The target was the archaeal protein eL33, a component of the large ribosomal subunit. The binding site lay across several of its strands and the loops beside them, and the binder was a 64-residue minibinder. All structures and outcomes described here were computed, and none has been tested in the laboratory.

Target sequence: MNKLELIGKKGIIANYRRGRHTVHPKHCILVFSGITTRKDANKLIGRTVVWYSSSGKELKGKISRAHGNSGAVRAHFKKKGVPGQALGQKITIIK

Starting binder sequence: SEEEEALREAAIANARYYLERGEPLPPGLAAFLRELHREDPERFREHARARLRDPEELERVLRQ

Modelled complex:
């Protein structure tokens, strides 16, 4: 899978990463189409993703590492992070 | 479409991880899978049967 084939790839926001007593809304677990192994998940590291709210607000994040062995990845988001309503919604690789 | 099929497969593969460990599904994954089940239950079951040892367990968990 080359870099240009990843632009436009769709995924979902599966979860927040949780701390000891808190939820980290800037740190999320994502699942992407066609990415079901850790080897393939590693190919996504460094990519920029975007989530659009229903009002059209843009929230960007960056994939930082693989999460587990089933293809999930961790991402770090800007601003106040991903709101709870975004869980289960689609996310897109834009670069 | 092919991308929607691939996303469905990835979501079910990720659910398998939690099911095999006896752990609850992440809320975003569960929400997405519930929507897929509602939209096309037969297609959902087809993908679940292809990827899971116990596809009925996934449906039971999503009902909770």
């Amino acid at each position: 899978m080359n870099k240009l084939e990843l632009i436009g790839k769709k995924g979902i926001i599966a979860n927040y990463r949780r701390g000891r007593h808190t939820v980290h809304p800037k740190h999320c677990i994502l699942v992407f189409s066609g990415i079901t192994t850790r080897k393939d998940a590693n190919k996504l590291i460094g990519r920029t993703v975007v989530w659009y709210s229903s009002s059209g607000k843009e929230l960007k994040g960056k994939i930082s590492r693989a999460h587990g062995n089933s293809g999930a990845v961790r991402a770090h988001f800007k601003k106040k992070g991903v709101p709870g309503q975004a869980l289960g919604q689609k996310i897109t690789i834009i670069k | 479409s092919e991308e929607e099929e691939a996303l469905r497969e990835a979501a079910i593969a990720n659910a398998r991880y939690y099911l095999e460990r006896g752990e609850p599904l992440p809320p975003g994954l569960a929400a997405f899978l519930r929507e897929l089940h509602r939209e096309d239950p037969e297609r959902f079951r087809e993908h679940a049967r292809a990827r899971l040892r116990d596809p009925e367990e996934l449906e039971r968990v999503l009902r909770q």

The site combined nonpolar side chains, including the target's Ile12, Val31 and Leu87, with polar residues and exposed backbone. The binder's first helix ran past target residues Lys10 to Ile12 and Val31 to Thr36, and also reached Ser70. The start of its second helix sat against the target's Ala14, Asn15 and Leu87. Each step tested one substitution against the baseline, meaning the best design up to that point.

## Step 1: binder Gly28

Serine in place of Gly28 was predicted to be very harmful. The glycine, near the start of the second helix, had formed a backbone-to-backbone hydrogen bond with the target's Ala14. With serine, the binder could not be placed on the target with confidence. Such a bond brings two main chains close together, so there may have been no room for even a small side chain.

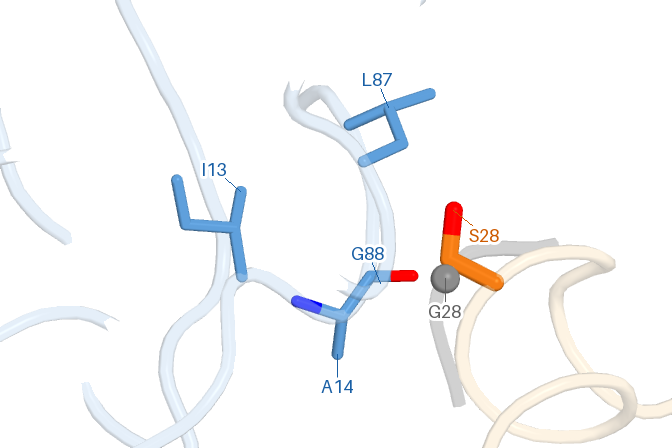
Serine in place of Gly28 near target Ile13, Ala14, Leu87 and Gly88, with the old side chain in gray, the new one in orange and target residues in blue. Only one of the repeated predictions is pictured each time, with dashes for its possible hydrogen bonds; only those that persist from model to model count as bonds in the text.

## Step 2: binder Leu29

With lysine in place of Leu29, predicted affinity decreased sharply. Like its neighbor, the leucine had hydrogen-bonded through its backbone to the backbone of the target's Ala14, and the variant gave no reliable bound structure. Lysine has the same backbone groups, so that bond alone did not explain the loss. The leucine's nonpolar side chain may have helped hold this end of the helix in position.

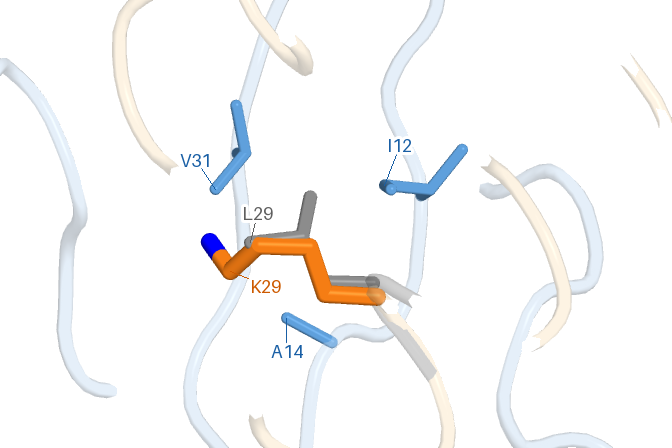
Lysine in place of Leu29, with target Ile12, Ala14 and Val31.

## Step 3: binder Pro27

Alanine in place of Pro27 was predicted to be harmless, though no improvement. The proline had rested against the target's Asn15 and Leu87, whereas alanine only grazed these and Ala14. Elsewhere, the binder's Ala6 lost its backbone hydrogen bond with target Gly34, and its Leu7 and Ala13 drew away from target Phe32 and Thr36, respectively. These contacts appeared dispensable in this variant. The baseline kept its proline.

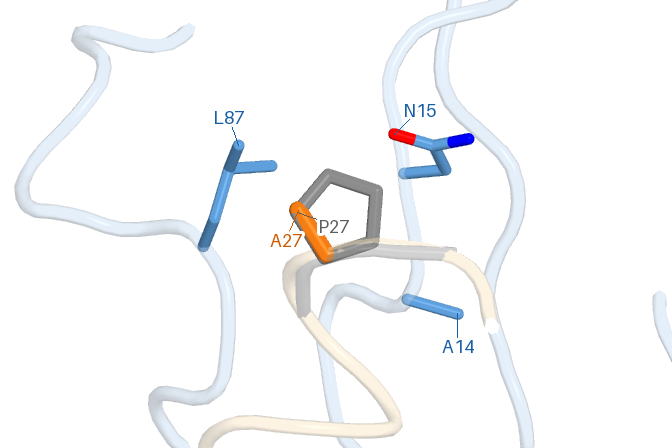
Alanine in place of Pro27, with target Ala14, Asn15 and Leu87.

## Step 4: binder Ala10

Leucine in place of Ala10 came out far behind in the prediction. The alanine, in the first helix, had lightly brushed the target from Val31 to Thr36. Leucine made fuller contact with target Ile12, Val31, Phe32 and Ser33, while the binder's Leu7 reached target Lys90 and its Phe32 reached target Gly88.

However, the binder's Ala6 lost both its contact with Ser33 and its hydrogen bond with Gly34, and Leu7 came off Ile12. The larger side chain probably acted as a wedge, making contacts of its own while shifting the helix out of a better position.

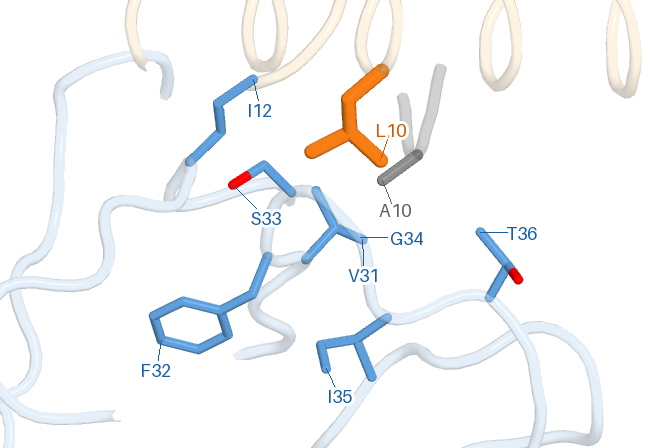
Leucine in place of Ala10, with target Ile12 and the stretch from Val31 to Thr36.

## Step 5: binder Phe32

Leucine in place of the binder's Phe32 left predicted affinity about the same. Both side chains lay against the target's Ile12 from the second helix, suggesting that this nonpolar contact did not require an aromatic ring.

Along the first helix, Glu9 gained contact with target Thr36, Ala10 with Ser33, and the backbone of Ala13 formed a hydrogen bond to Ser70. Meanwhile Glu3 lost its hold on target Lys10, including the hydrogen bond, and Leu7 left Gly11. These shifts may have offset one another. The substitution was not carried forward.

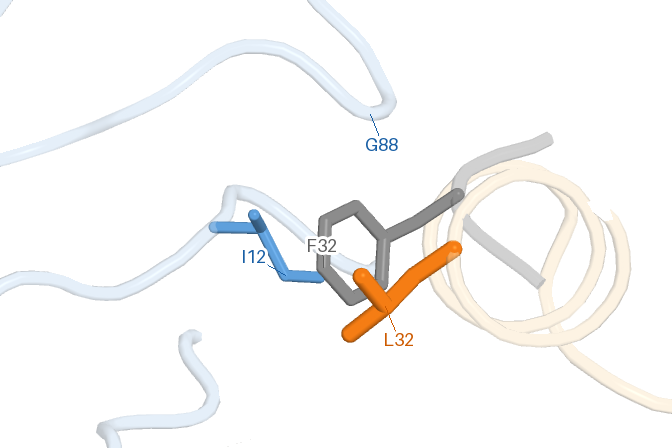
Leucine in place of binder Phe32, with target Ile12 and Gly88.

## Step 6: binder Asn14

The design with leucine in place of Asn14 was predicted to bind much more weakly. From the first helix, the asparagine had touched the target's Val31 and Ser70 and hydrogen-bonded to the Ser70 backbone. Leucine kept only the Val31 contact. It is similar in size but has no amide, so the lost hydrogen bond was the likely cause. A new contact between the binder's Tyr17 and target Ser70 did not make up for it.

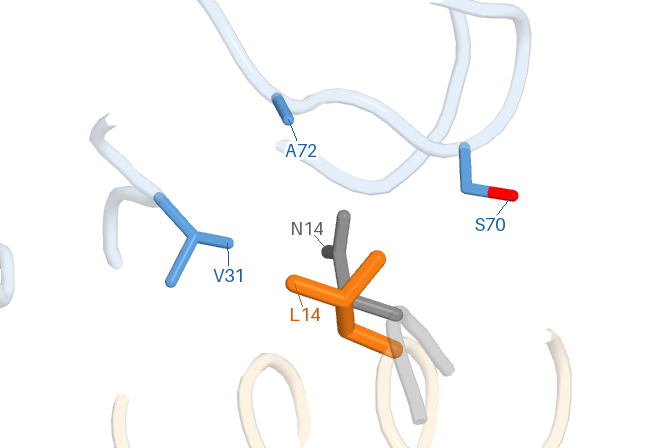
Leucine in place of Asn14, with target Val31, Ser70 and Ala72.

## Step 7: binder Gly28

Arginine in place of Gly28 made predicted affinity much lower. Where glycine had bonded to the backbone of the target's Ala14, arginine left the binder without a dependable placement. Since little serine had also failed, the simplest reading was that having a side chain at all mattered more than its charge.

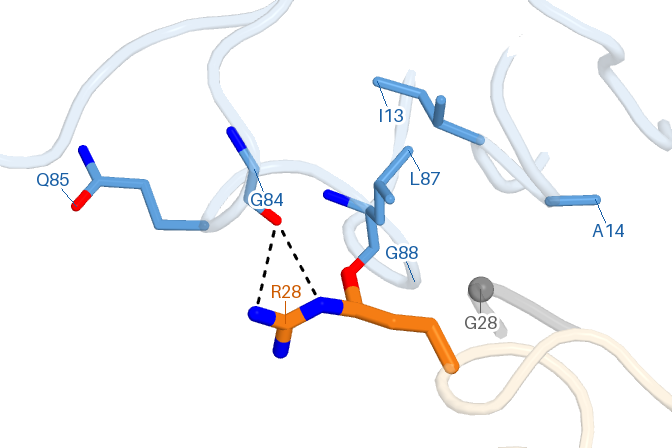
Arginine in place of Gly28, with target Ile13, Ala14, Gly84, Gln85, Leu87 and Gly88.

## Step 8: binder Gly28

Lysine in place of Gly28 was likewise predicted to be very harmful. Again no trustworthy complex emerged to show whether the bond to target Ala14 could survive. Lysine is slimmer than arginine, but it still adds a carbon right beside the backbone. All three replacements were consistent with a spot that needs either glycine's small size or its unusual backbone freedom.

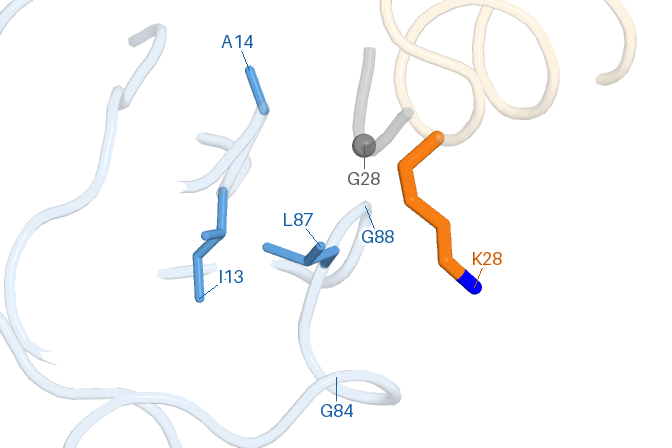
Lysine in place of Gly28, with target Ile13, Ala14, Gly84, Leu87 and Gly88.

## Step 9: binder Arg8

Tyrosine in place of Arg8 came out ahead in the prediction, and this design became the baseline. Neither residue made lasting contact with the target from its place in the first helix. The only change in contacts was that the binder's Leu7 no longer rested against target Phe32, which did not explain the gain. An effect on the binder's own fold, or the removal of a positive charge facing a lysine-rich target, was possible but unproven.

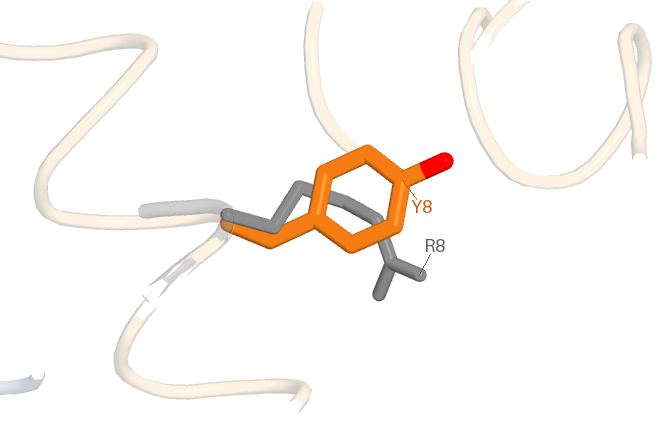
Tyrosine in place of Arg8, with no target residue near enough to be drawn.

## Step 10: binder Pro27

With arginine in place of Pro27, predicted affinity was essentially unchanged. Proline had met both Asn15 and Leu87 of the target, while arginine met only Leu87. Together with the alanine result, this suggested a tolerant position, in marked contrast to Gly28 next door. The baseline, with Tyr8 and Pro27, stood.

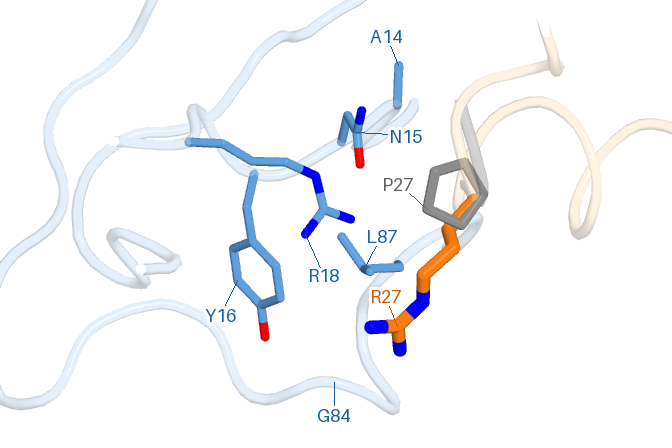
Arginine in place of Pro27, with target Ala14, Asn15, Tyr16, Arg18, Gly84 and Leu87.

## Step 11: binder Asn14

Predicted affinity decreased with tyrosine in place of Asn14. The asparagine had contacted target Val31 and hydrogen-bonded to the backbone of Ser70. The ring kept Val31 and added the target's Ile29 and Ala72, but the hydrogen bond disappeared, and the binder's Pro27 lost touch with target Leu87.

Both replacements for Asn14 thus gave up the same bond, and both fell behind. Tyrosine's broader nonpolar contact may have softened the loss, but it did not appear to replace a short polar group aimed at the target's backbone.

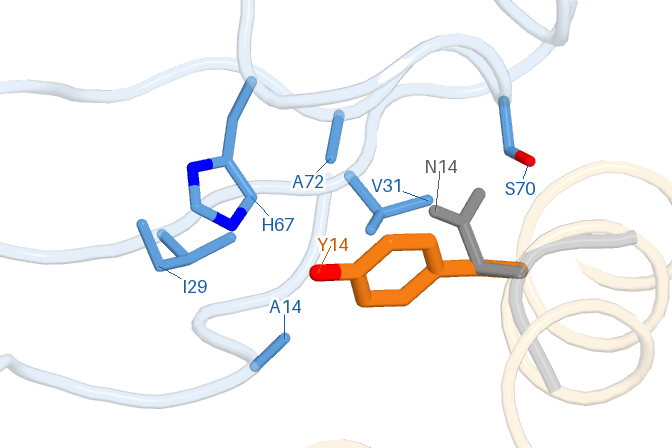
Tyrosine in place of Asn14, with target Ala14, Ile29, Val31, His67, Ser70 and Ala72.

## Step 12: binder Glu3

Lysine in place of Glu3 was predicted to weaken binding greatly. Near the start of the first helix, the glutamate had lain along the target's Lys10 and hydrogen-bonded to both its backbone and Ser33. Lysine retained only a glancing contact with Ser33. Its amine cannot accept hydrogen bonds as a carboxylate does, and it brought a positive charge near the target's Lys9 and Lys10. Either effect could have contributed.

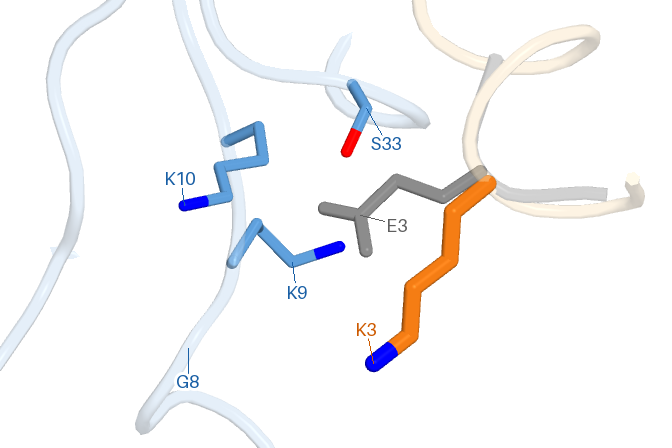
Lysine in place of Glu3, with target Gly8, Lys9, Lys10 and Ser33.

## Step 13: binder Leu7

The design with lysine in place of Leu7 fell far behind in the prediction. The leucine had nestled against the target's Gly11, Ile12 and Ser33, whereas lysine kept only a hydrogen bond from its own backbone to Ser33. One turn away, the binder's Glu3 lost its contacts with target Lys10 and Ser33.

New contacts formed elsewhere, from binder Ala10, Tyr17 and Pro26 to target Ser33, Ser70 and Ala14, respectively, but did not compensate. A charged group probably suited this largely nonpolar patch poorly and unseated the start of the helix.

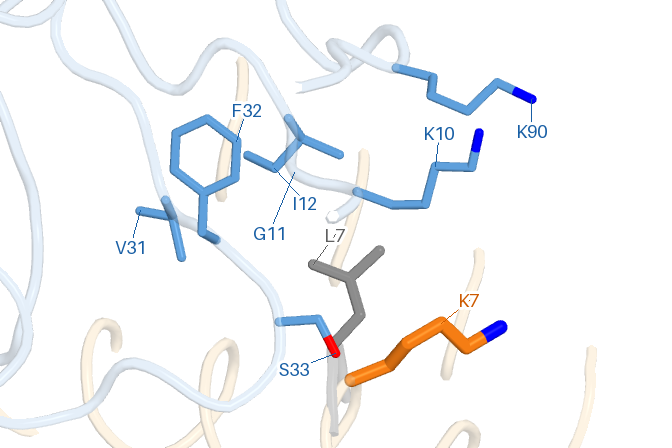
Lysine in place of Leu7, with target Lys10 to Ile12, Val31 to Ser33, and Lys90.

## Step 14: binder Leu29

Tyrosine in place of Leu29 lowered predicted affinity drastically. The baseline's backbone bond to target Ala14 gave way to a complex too uncertain to interpret. Since an aromatic side chain had now failed as well as a charged one, the position may have required leucine's size and shape along with its nonpolar character. The contacts could not confirm this.

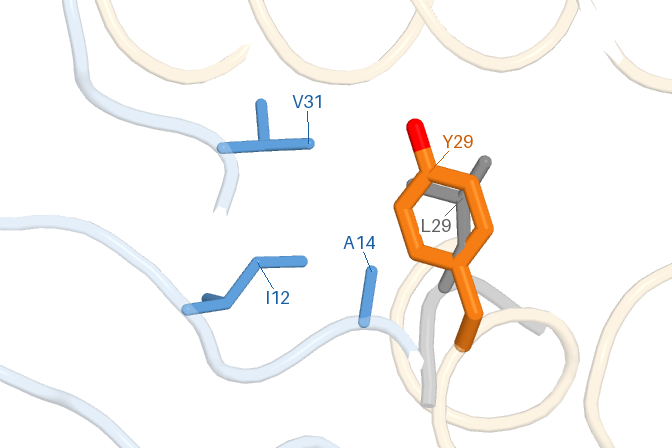
Tyrosine in place of Leu29, with target Ile12, Ala14 and Val31.

## Step 15: binder Ala6

Tyrosine in place of Ala6 was predicted to be harmless, with no clear benefit. It preserved alanine's contact with the target's Ser33 and the backbone hydrogen bond with Gly34, and it also leaned against Gly34. There seemed to be room for a ring here, unlike the tight fit inferred at binder position 10, but little reward for filling it. The baseline retained alanine.

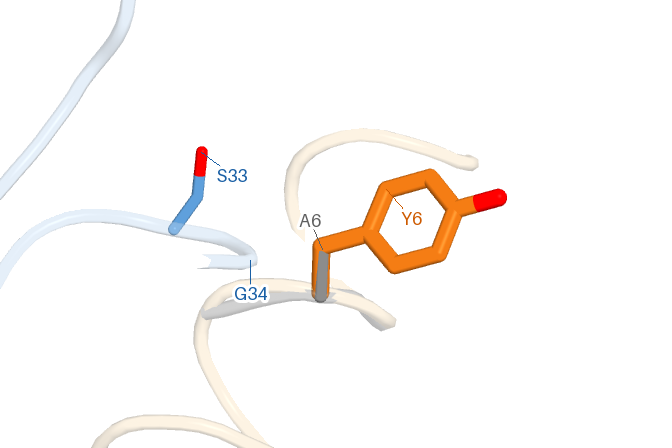
Tyrosine in place of Ala6, with target Ser33 and Gly34.

## Step 16: binder Leu7

The design with methionine in place of Leu7 was predicted to bind more tightly, and it became the baseline. Methionine kept the contacts with the target's Ile12 and Ser33 and exchanged Gly11 for Val31, while the binder's Ala10 settled against Ser33. Its longer, unbranched side chain probably reached further into the nonpolar patch. Lysine is also long and flexible, so its poor showing suggested that reach helped only without a charge.

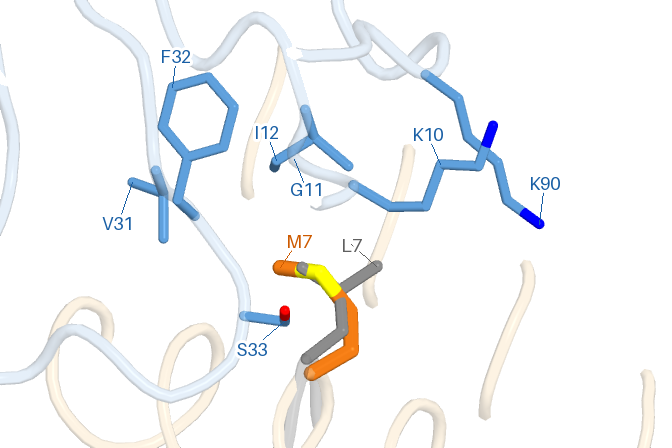
Methionine in place of Leu7, with target Lys10 to Ile12, Val31 to Ser33, and Lys90.

## The resulting design and what the target favors

The best design carried tyrosine in place of Arg8 and methionine in place of Leu7. It came out far ahead of the starting design in the prediction, with a confidently modelled interface.

Final binder sequence: SEEEEAMYEAAIANARYYLERGEPLPPGLAAFLRELHREDPERFREHARARLRDPEELERVLRQ

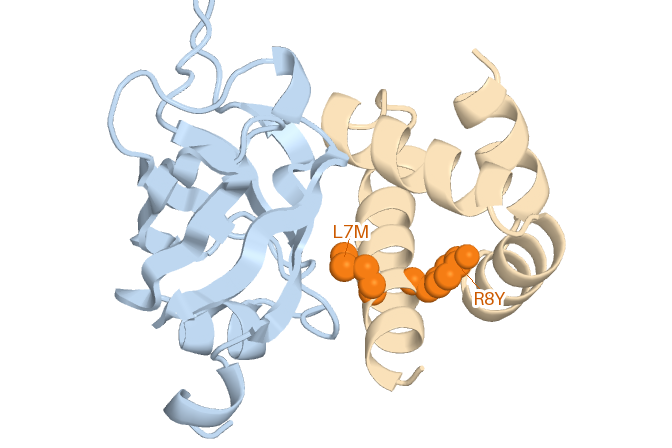
The whole final complex, with the target in pale blue, the binder in pale orange and the side chains that differ from the start as orange spheres.

Along the binder's first helix, the predictions favored a glutamate at position 3 to hydrogen-bond with target Ser33 and the Lys10 backbone, and a flexible nonpolar side chain at position 7 against target Ile12 and Val31. They favored a small residue at position 10 and an asparagine at position 14 to reach the backbone of target Ser70. Tyrosine was preferred to arginine at position 8, for reasons the contacts did not reveal.

In the second helix, the predictions favored Gly28 and Leu29, whose backbones met that of target Ala14. Binder positions 6, 27 and 32 accepted the alternatives tried, although only nonpolar residues were examined at position 32, against target Ile12.

The changes the predictions argued against were a side chain at binder position 28, lysine or tyrosine at 29, a positive charge at 3 or 7, extra bulk at 10, and giving up the hydrogen bond at 14 for nonpolar contact. Overall, they favored a close approach to this target's exposed backbone, with well-placed hydrogen bonds and a snug nonpolar fit beside them.